# Design review: a nanobody against an Rrf2 family regulator

The target is an Rrf2 family transcriptional regulator from Bacillales.

Target sequence: MINTRLAIGIHILAFVECVPEKDSINSEIVSESIGTNAVVVRRMSSALKKAGLLKSVSIKKGLMLAKKPENITLYEILKAVDPSNELFIAHQKVNPQCTYGQSIVKVIENEFRLLQFELEENLKKKTLHDIMKKVVNN

Starting nanobody sequence: EVQLVESGGGLVQPGGSLRLSCAASGFQFLFWFMSWVRQAPGKGLEWIGRISLFGKTKYNPSLQSLVTISRDNSKNTLYLQMNSLRAEDTATYYCARLRLSSYTMDYWGQGTTVTVSS

In silico complex, binder last:
């Protein structure tokens, strides 16, 4: 449930935007800075590129943002790096002959779906720029 | 203009500890990798370590147990904590800004001298 994919996605994009030498950025340098291995960085960077958030500076060299930080929502980052994210997962094995148990699971699933929707709507209101602004101000 | 000014050097007894500071100005310190290097009298430069803009460090393996690099981005200041100092740690200590291309150091401070002596 709790994972680091969104955080890693944010870190990659923030690093790429902050560093002046865009053409020198590679997965090894990013992995050193954010503290995860280069395989994870390559996988997440590929997902971010596929989502139109990240691009190469030139053929197989460097990295830069594909969109301005103020136009990149945390929701877009989440969907790029963790597309099947679910905050809560209801248990799925209930006695099929227990009507009360089936009703409870359904109610729980509906509540979790609503919480997931609210989380995602909140993420749409927050941008990479908002995160980076707080880093500079701290 | 890029400026790096080290301070905190001086005379210390063997086994002692010392924290060096490097005040940075003239560039956006938050966005740069930084490094510490030392030079013992009559010797070549010895790399101590580097720190990323997000605070992750990498050290010369021979010095790793003796040093800790940190940074305070709100004060534009780089730190080198040294413990269990020995006579061979007597050197001039420099901070430097790193370029990512080949990890070269493009701007250096003037250095601060640490003398480890009884």

Every structure and binding outcome here is a computed prediction, not a measurement.

## The CDR loops at target Phe15, Pro20 and Glu32

The starting nanobody, numbered sequentially along its chain, is the initial template. The first candidate carries p.Leu53Phe and p.Lys58Tyr in CDR2, where Leu53 rests against target Phe15 and Val19, and Lys58 against target Glu32. At a first look, the pair is predicted to hurt binding. The model cannot place this candidate reliably, so its contacts offer no explanation, and neither mutation is kept.

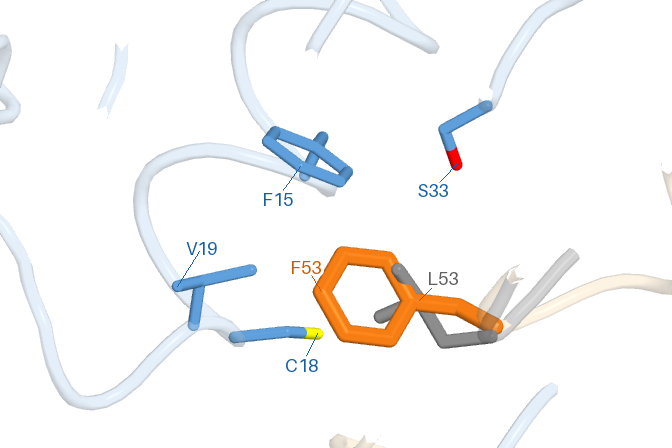
The p.Leu53Phe variant laid onto the template's pose near target Phe15, Cys18, Val19 and Ser33, with the old side chain gray, the new one orange and target residues blue. In every panel, a dashed line is a polar contact in that particular model; some don't hold up in repeat predictions, and the text doesn't count them.

Next come p.Leu30Trp in CDR1 and p.Arg50His in CDR2. Leu30 contacts target Val135 and Val136, while Arg50 forms a salt bridge with target Glu32. With these mutations, the binder is predicted to bind more loosely. Trp30 keeps both valines and reaches target Cys18, but His50 offers Glu32 only a hydrogen bond. Losing the charge pair may outweigh the added packing, though neither mutation is tested alone.

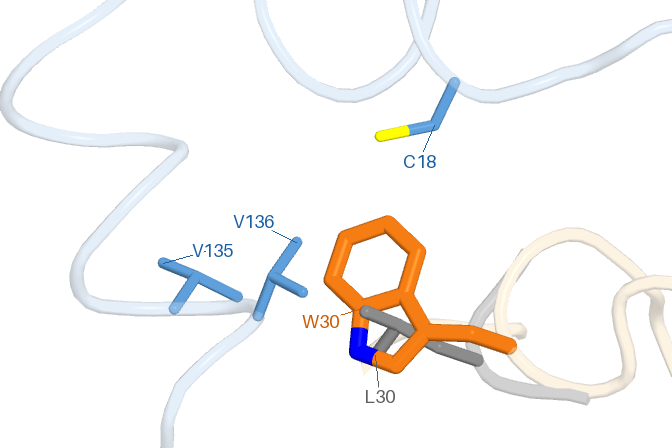
Binder p.Leu30Trp beside target Cys18, Val135 and Val136.

In CDR3, p.Ser101Thr and p.Tyr103Lys replace a serine that grazes target Glu21 and Ser24 and a tyrosine that hydrogen-bonds to target Glu32. Benchmarked against the template, this candidate ranks lower for predicted binding. No dependable pose emerges, so there is no evidence that the lysine pairs with the nearby glutamate.

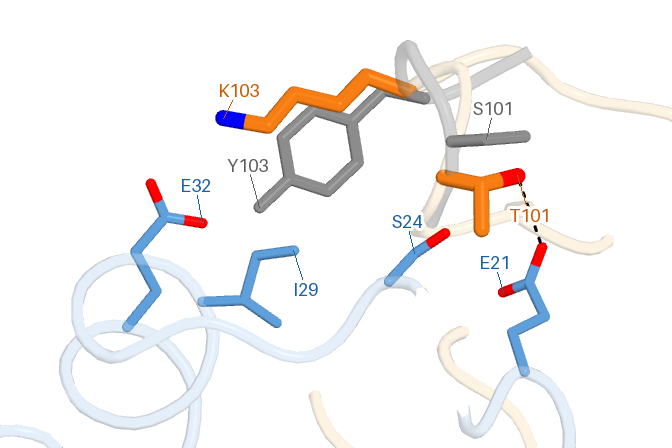
Binder p.Ser101Thr and p.Tyr103Lys with target Glu21, Ser24, Ile29 and Glu32.

Another candidate combines p.Trp32Tyr with p.Lys58Tyr. Trp32 in CDR1 lies against target Pro20, and Lys58 against target Glu32. The binder bearing both is predicted to stick far worse than the template. Its placement is uncertain. A smaller ring might cover the proline less well, but the loss cannot be assigned to either mutation.

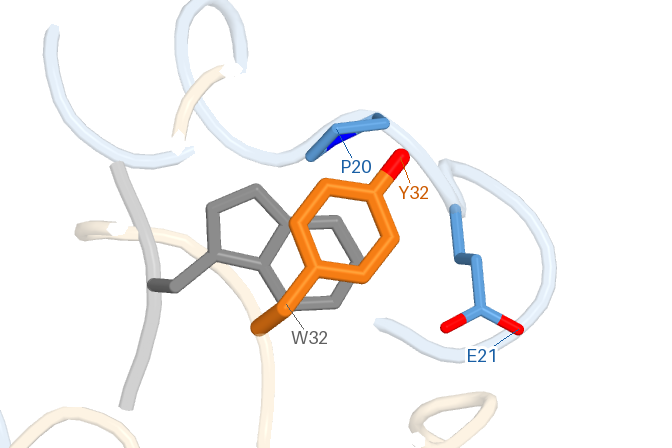
Binder p.Trp32Tyr near target Pro20 and Glu21.

The mutations p.Phe31Tyr and p.Trp32Ile alter neighboring CDR1 rings, which touch target Cys18 and Pro20 respectively. In the prediction, this pair seems to hurt binding. The complex is too uncertain to read. Both candidates lacking binder Trp32 fall behind, hinting that its broad indole matters, although each carries a second mutation.

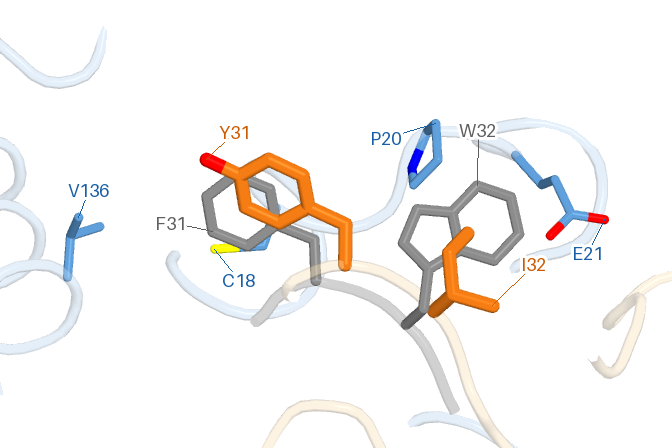
Binder p.Phe31Tyr and p.Trp32Ile with target Cys18, Pro20, Glu21 and Val136.

## CDR2 and CDR3 around target Ser33 and Ile29

The next candidate joins p.Ser52Asp in CDR2 with p.Leu100Ile in CDR3. Ser52 sits against target Ser33, hydrogen-bonding to its side chain and backbone. Leu100 contacts target Val19 and Ile29, and its backbone hydrogen-bonds to target Glu21. With this pair, the binder is predicted to bind far more tightly, and it becomes the template.

Asp52 retains the packing and side-chain bond with Ser33. Ile100 keeps the backbone bond and Ile29, and trades Val19 for target Glu21, Ser24 and Ile25. Elsewhere, binder Phe31, Phe33 and Phe54 gain contact with target Pro20, Ile29 and Val135 respectively, while binder Tyr103 loses its bond to target Glu32. The pair probably seats the loops more snugly.

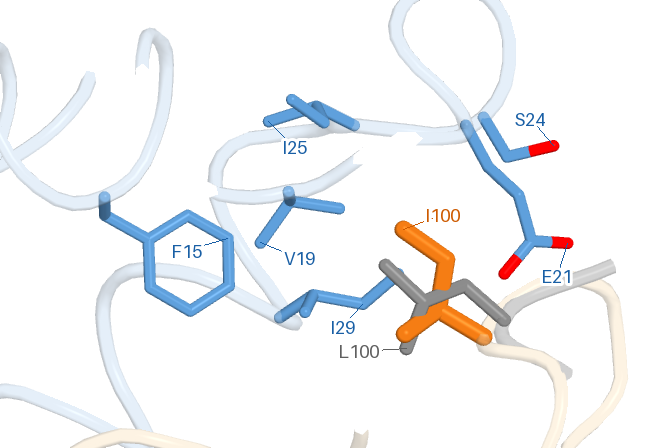
Binder p.Leu100Ile among target Phe15, Val19, Glu21, Ser24, Ile25 and Ile29.

On this template, p.Asp52Ser accompanies p.Tyr103Ala. Asp52 hydrogen-bonds to target Ser33, whereas Tyr103 now only brushes target Ile29 and Glu32. Set against the template, the candidate ranks far lower for predicted binding. It yields no trustworthy pose to show what each mutation costs.

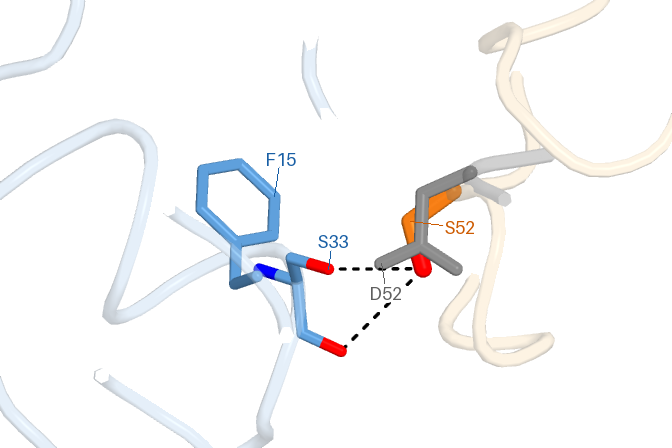
Binder p.Asp52Ser beside target Phe15 and Ser33.

Taken alone, p.Asp52Ser isolates the residue facing target Ser33. The binder bearing it is expected to stick worse than the template. Ser52 still bonds to Ser33, and binder Tyr103 regains its bond to target Glu32, but binder Phe33, Leu53 and Phe54 lose target Ile29, Cys18 and Val135 respectively. Aspartate therefore seems to help by positioning the surrounding packing. The larger drop with p.Tyr103Ala added suggests that the tyrosine also contributes, at least alongside Ser52.

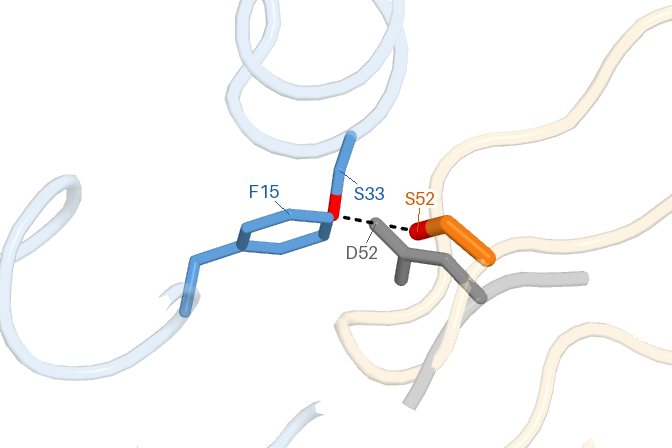
The single mutation p.Asp52Ser with target Phe15 and Ser33.

## The hydrophobic patch at target Phe15 and its flanking glutamates

The mutation p.Phe54Leu removes a CDR2 ring that nestles against target His11, Ala14, Phe15 and Val135. The computed reading is that it hurts binding greatly. No reliable pose is available, but leucine plausibly lacks the reach and flat surface needed to span these helical residues.

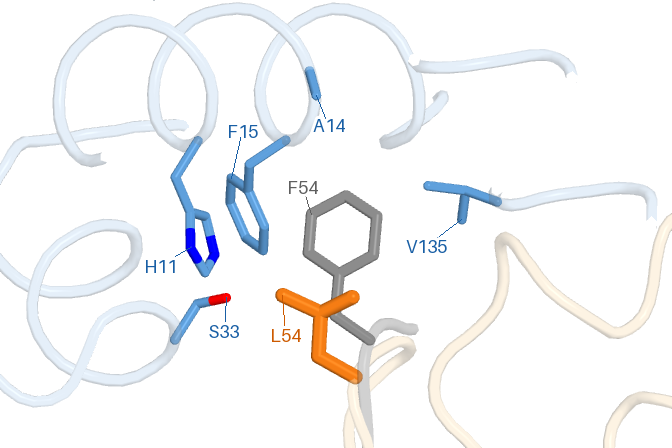
Binder p.Phe54Leu with target His11, Ala14, Phe15, Ser33 and Val135.

The pair p.Leu53Phe and p.Ile100Leu changes two aliphatic contacts. Leu53 now meets target Phe15, Cys18 and Val19, while Ile100 meets target Glu21, Ser24, Ile25 and Ile29. So modified, the binder is predicted to bind far more loosely. Its position is unresolved. Both replacements remain hydrophobic, which points to a problem of shape at one site or both.

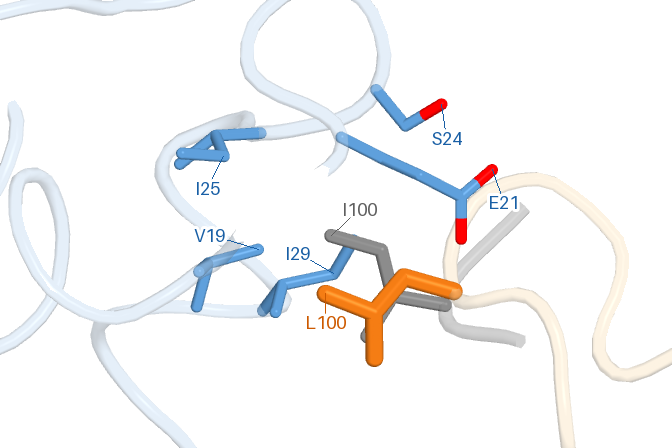
Binder p.Ile100Leu near target Val19, Glu21, Ser24, Ile25 and Ile29.

Within CDR2, p.Asp52Arg and p.Lys58Tyr replace the partners of target Ser33 and Glu32 respectively. Compared with the template, the candidate ranks far lower for modeled binding. The pose shifts: Arg52 forms a salt bridge with target Glu32, and Tyr58 merely skims target Glu28. Binder Phe31 picks up target Val19, and binder Phe54 picks up target Glu32 and Ser33. However, binder Trp32 leaves target Pro20, and binder Phe33 leaves target Phe15 and Ile29. The new charge pair apparently cannot repay that lost packing.

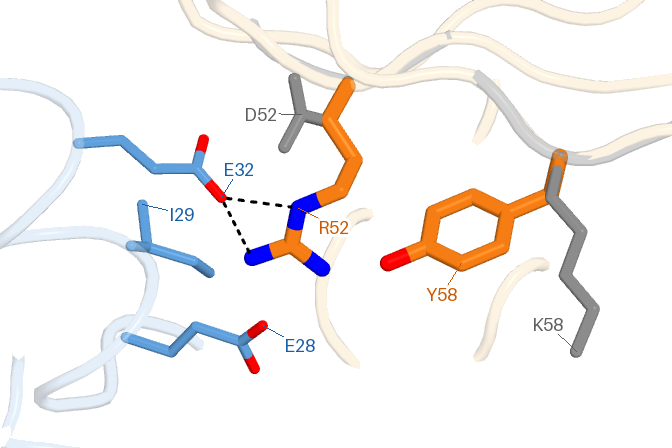
Binder p.Asp52Arg and p.Lys58Tyr near target Glu28, Ile29 and Glu32, with the template laid onto the new pose.

In CDR3, p.Arg99Tyr replaces an arginine that lies along target Glu21 and forms a salt bridge with it. The binder bearing tyrosine is predicted to stick far worse than the template. The model settles on no clear pose, but a neutral ring cannot supply the charge pair, a likely cause.

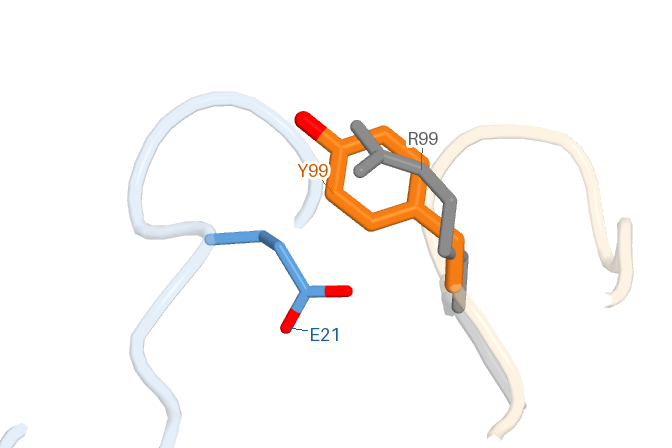
Binder p.Arg99Tyr beside target Glu21.

The mutations p.Leu53Ile and p.Arg99Lys preserve each residue's chemical class. Leu53 contacts target Phe15, Cys18 and Val19, and Arg99 pairs with target Glu21. By prediction, the combination seems to hurt binding severely. Ile53 keeps the same partners, but Lys99 scarcely reaches Glu21. Binder Ser101 gains a backbone bond to that glutamate, while binder Phe31, Phe33 and Ile100 lose target Pro20, Ile29 and Ile25 respectively. Arginine's reach and forked end may matter beyond its charge, though isoleucine's branching could also disturb the fit.

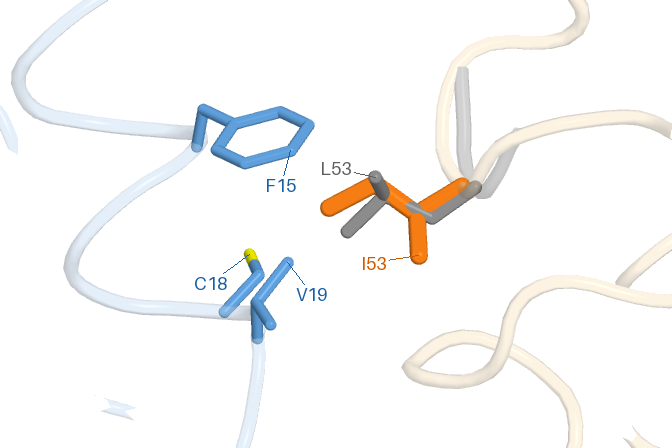
Binder p.Leu53Ile against target Phe15, Cys18 and Val19.

By itself, p.Leu53Phe puts a ring where leucine meets target Phe15, Cys18 and Val19. This binder is predicted to bind far more loosely than the template. No credible pose results, so crowding is only an inference. This mutation could suffice to explain the earlier loss with p.Ile100Leu, leaving that partner's share unknown.

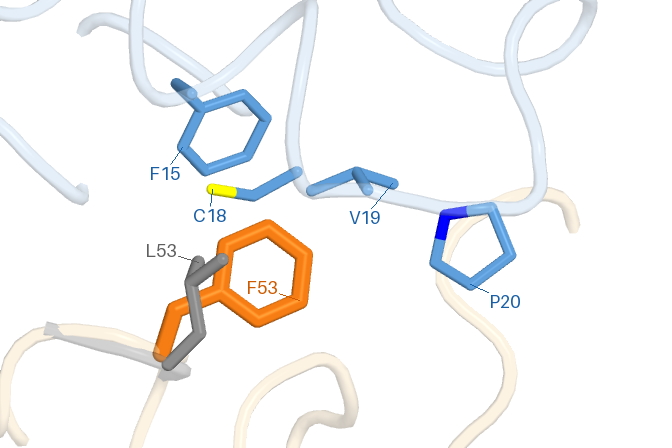
The p.Leu53Phe variant laid onto the template's pose, with target Phe15, Cys18, Val19 and Pro20.

## CDR1 and CDR3 along the target's Glu21 loop

In CDR1, p.Leu30Ile and p.Phe31Arg replace a leucine touching target Val136 and a ring touching target Cys18 and Pro20. Benchmarked against the template, the candidate ranks higher for predicted binding, and both mutations carry forward. Ile30 holds Val136. Arg31 preserves the ring's contacts and adds a hydrogen bond to the Cys18 backbone, despite approaching the like charge of target Lys22. That bond may explain the gain, but the two mutations are not separated.

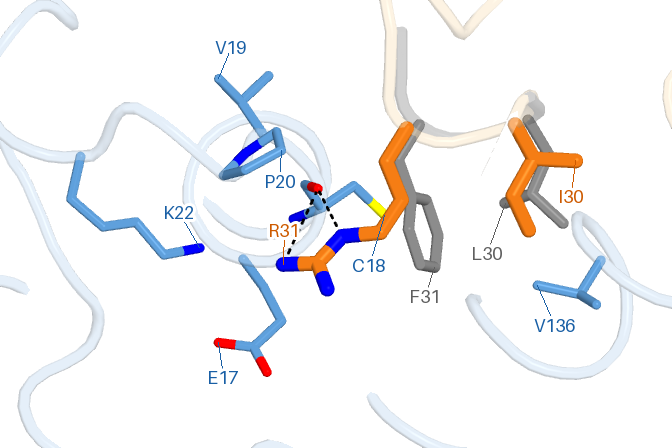
Binder p.Phe31Arg and p.Leu30Ile with target Glu17, Cys18, Val19, Pro20, Lys22 and Val136.

The mutation p.Ile100Met lengthens the CDR3 side chain lying among target Glu21, Ser24, Ile25 and Ile29. The binder bearing it is expected to stick far worse than the template. Met100 keeps those partners and adds target Phe15 and Val19, and binder Ser101 gains a hydrogen bond to Glu21. The contacts do not explain the loss, though a flexible methionine may cost more to hold in place.

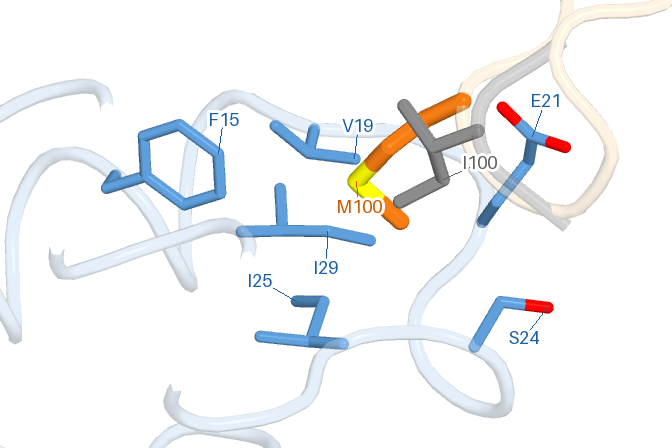
Binder p.Ile100Met among target Phe15, Val19, Glu21, Ser24, Ile25 and Ile29.

Nearby, p.Leu98Phe enlarges a CDR3 residue with only glancing contact to target Glu21. In the model it seems to help binding, and it joins the template. Phe98 itself still hardly meets the target. However, binder Ser101 now hydrogen-bonds to Glu21 through both backbone and side chain, and binder Lys58 regains contact with target Glu32. The benefit is probably indirect, with the ring supporting the loop's shape.

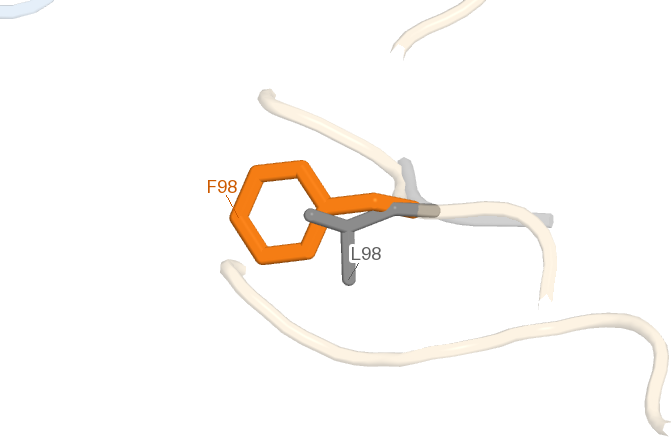
Binder p.Leu98Phe, with no target residue close enough to be drawn.

The pair p.Ile30Val and p.Ser101Asp alters the residue touching target Val136 and the serine bonded to target Glu21. With both, the binder is predicted to bind far more loosely. Val30 has no steady target contact. Asp101 keeps the backbone bond but brings a negative charge beside Glu21, and binder Arg99 loses its packing and salt bridge there. Repulsion is a plausible cause, possibly compounded by the shorter valine.

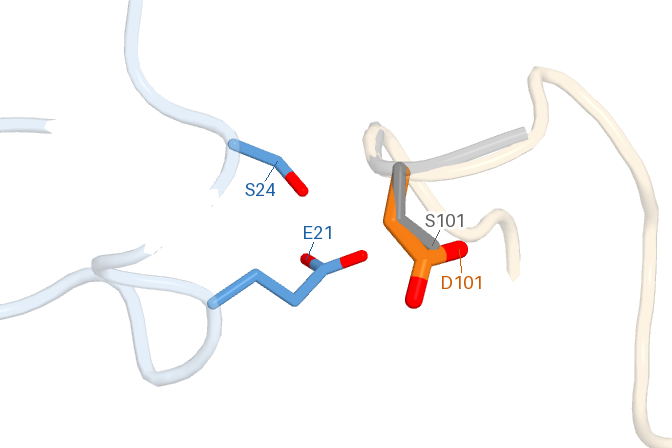
Binder p.Ser101Asp near target Glu21 and Ser24.

## The whole interface

The best design carries p.Leu30Ile, p.Phe31Arg, p.Ser52Asp, p.Leu98Phe and p.Leu100Ile, and ranks far above the start for predicted binding.

Its sequence: EVQLVESGGGLVQPGGSLRLSCAASGFQFIRWFMSWVRQAPGKGLEWIGRIDLFGKTKYNPSLQSLVTISRDNSKNTLYLQMNSLRAEDTATYYCARFRISSYTMDYWGQGTTVTVSS

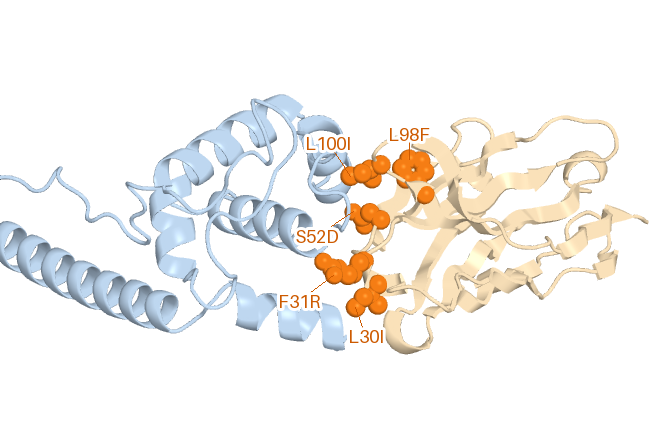
The final complex, with the target pale blue, the binder pale orange and side chains that differ from the start as orange spheres.

The predictions favor closely fitted hydrophobic side chains around target Phe15 and Ile29. On the binder, that means an aromatic ring at 54, leucine at 53 and branched isoleucine at 100, beside Phe33, which is never varied. In CDR1, Trp32 covers target Pro20, Ile30 reaches target Val136 and Arg31 bonds to the target's Cys18 backbone, although the evidence for these comes only from paired mutations.

Around that packing, the predictions favor binder Arg99 and Ser101 at target Glu21, binder Arg50 at target Glu32, and binder Asp52 at target Ser33. Binder Asp52 and Phe98 appear to act largely through other residues, so a mutation is best judged across the whole interface.

On the binder, the predictions argue most directly against phenylalanine at 53, leucine at 54, tyrosine at 99 and methionine at 100. Paired mutations also caution against histidine at 50, arginine at 52, tyrosine at 58, lysine at 99, an acid at 101, and replacing Trp32 or Tyr103. On this target, neither a conservative substitution nor a longer list of contacts ensures that predicted binding holds up.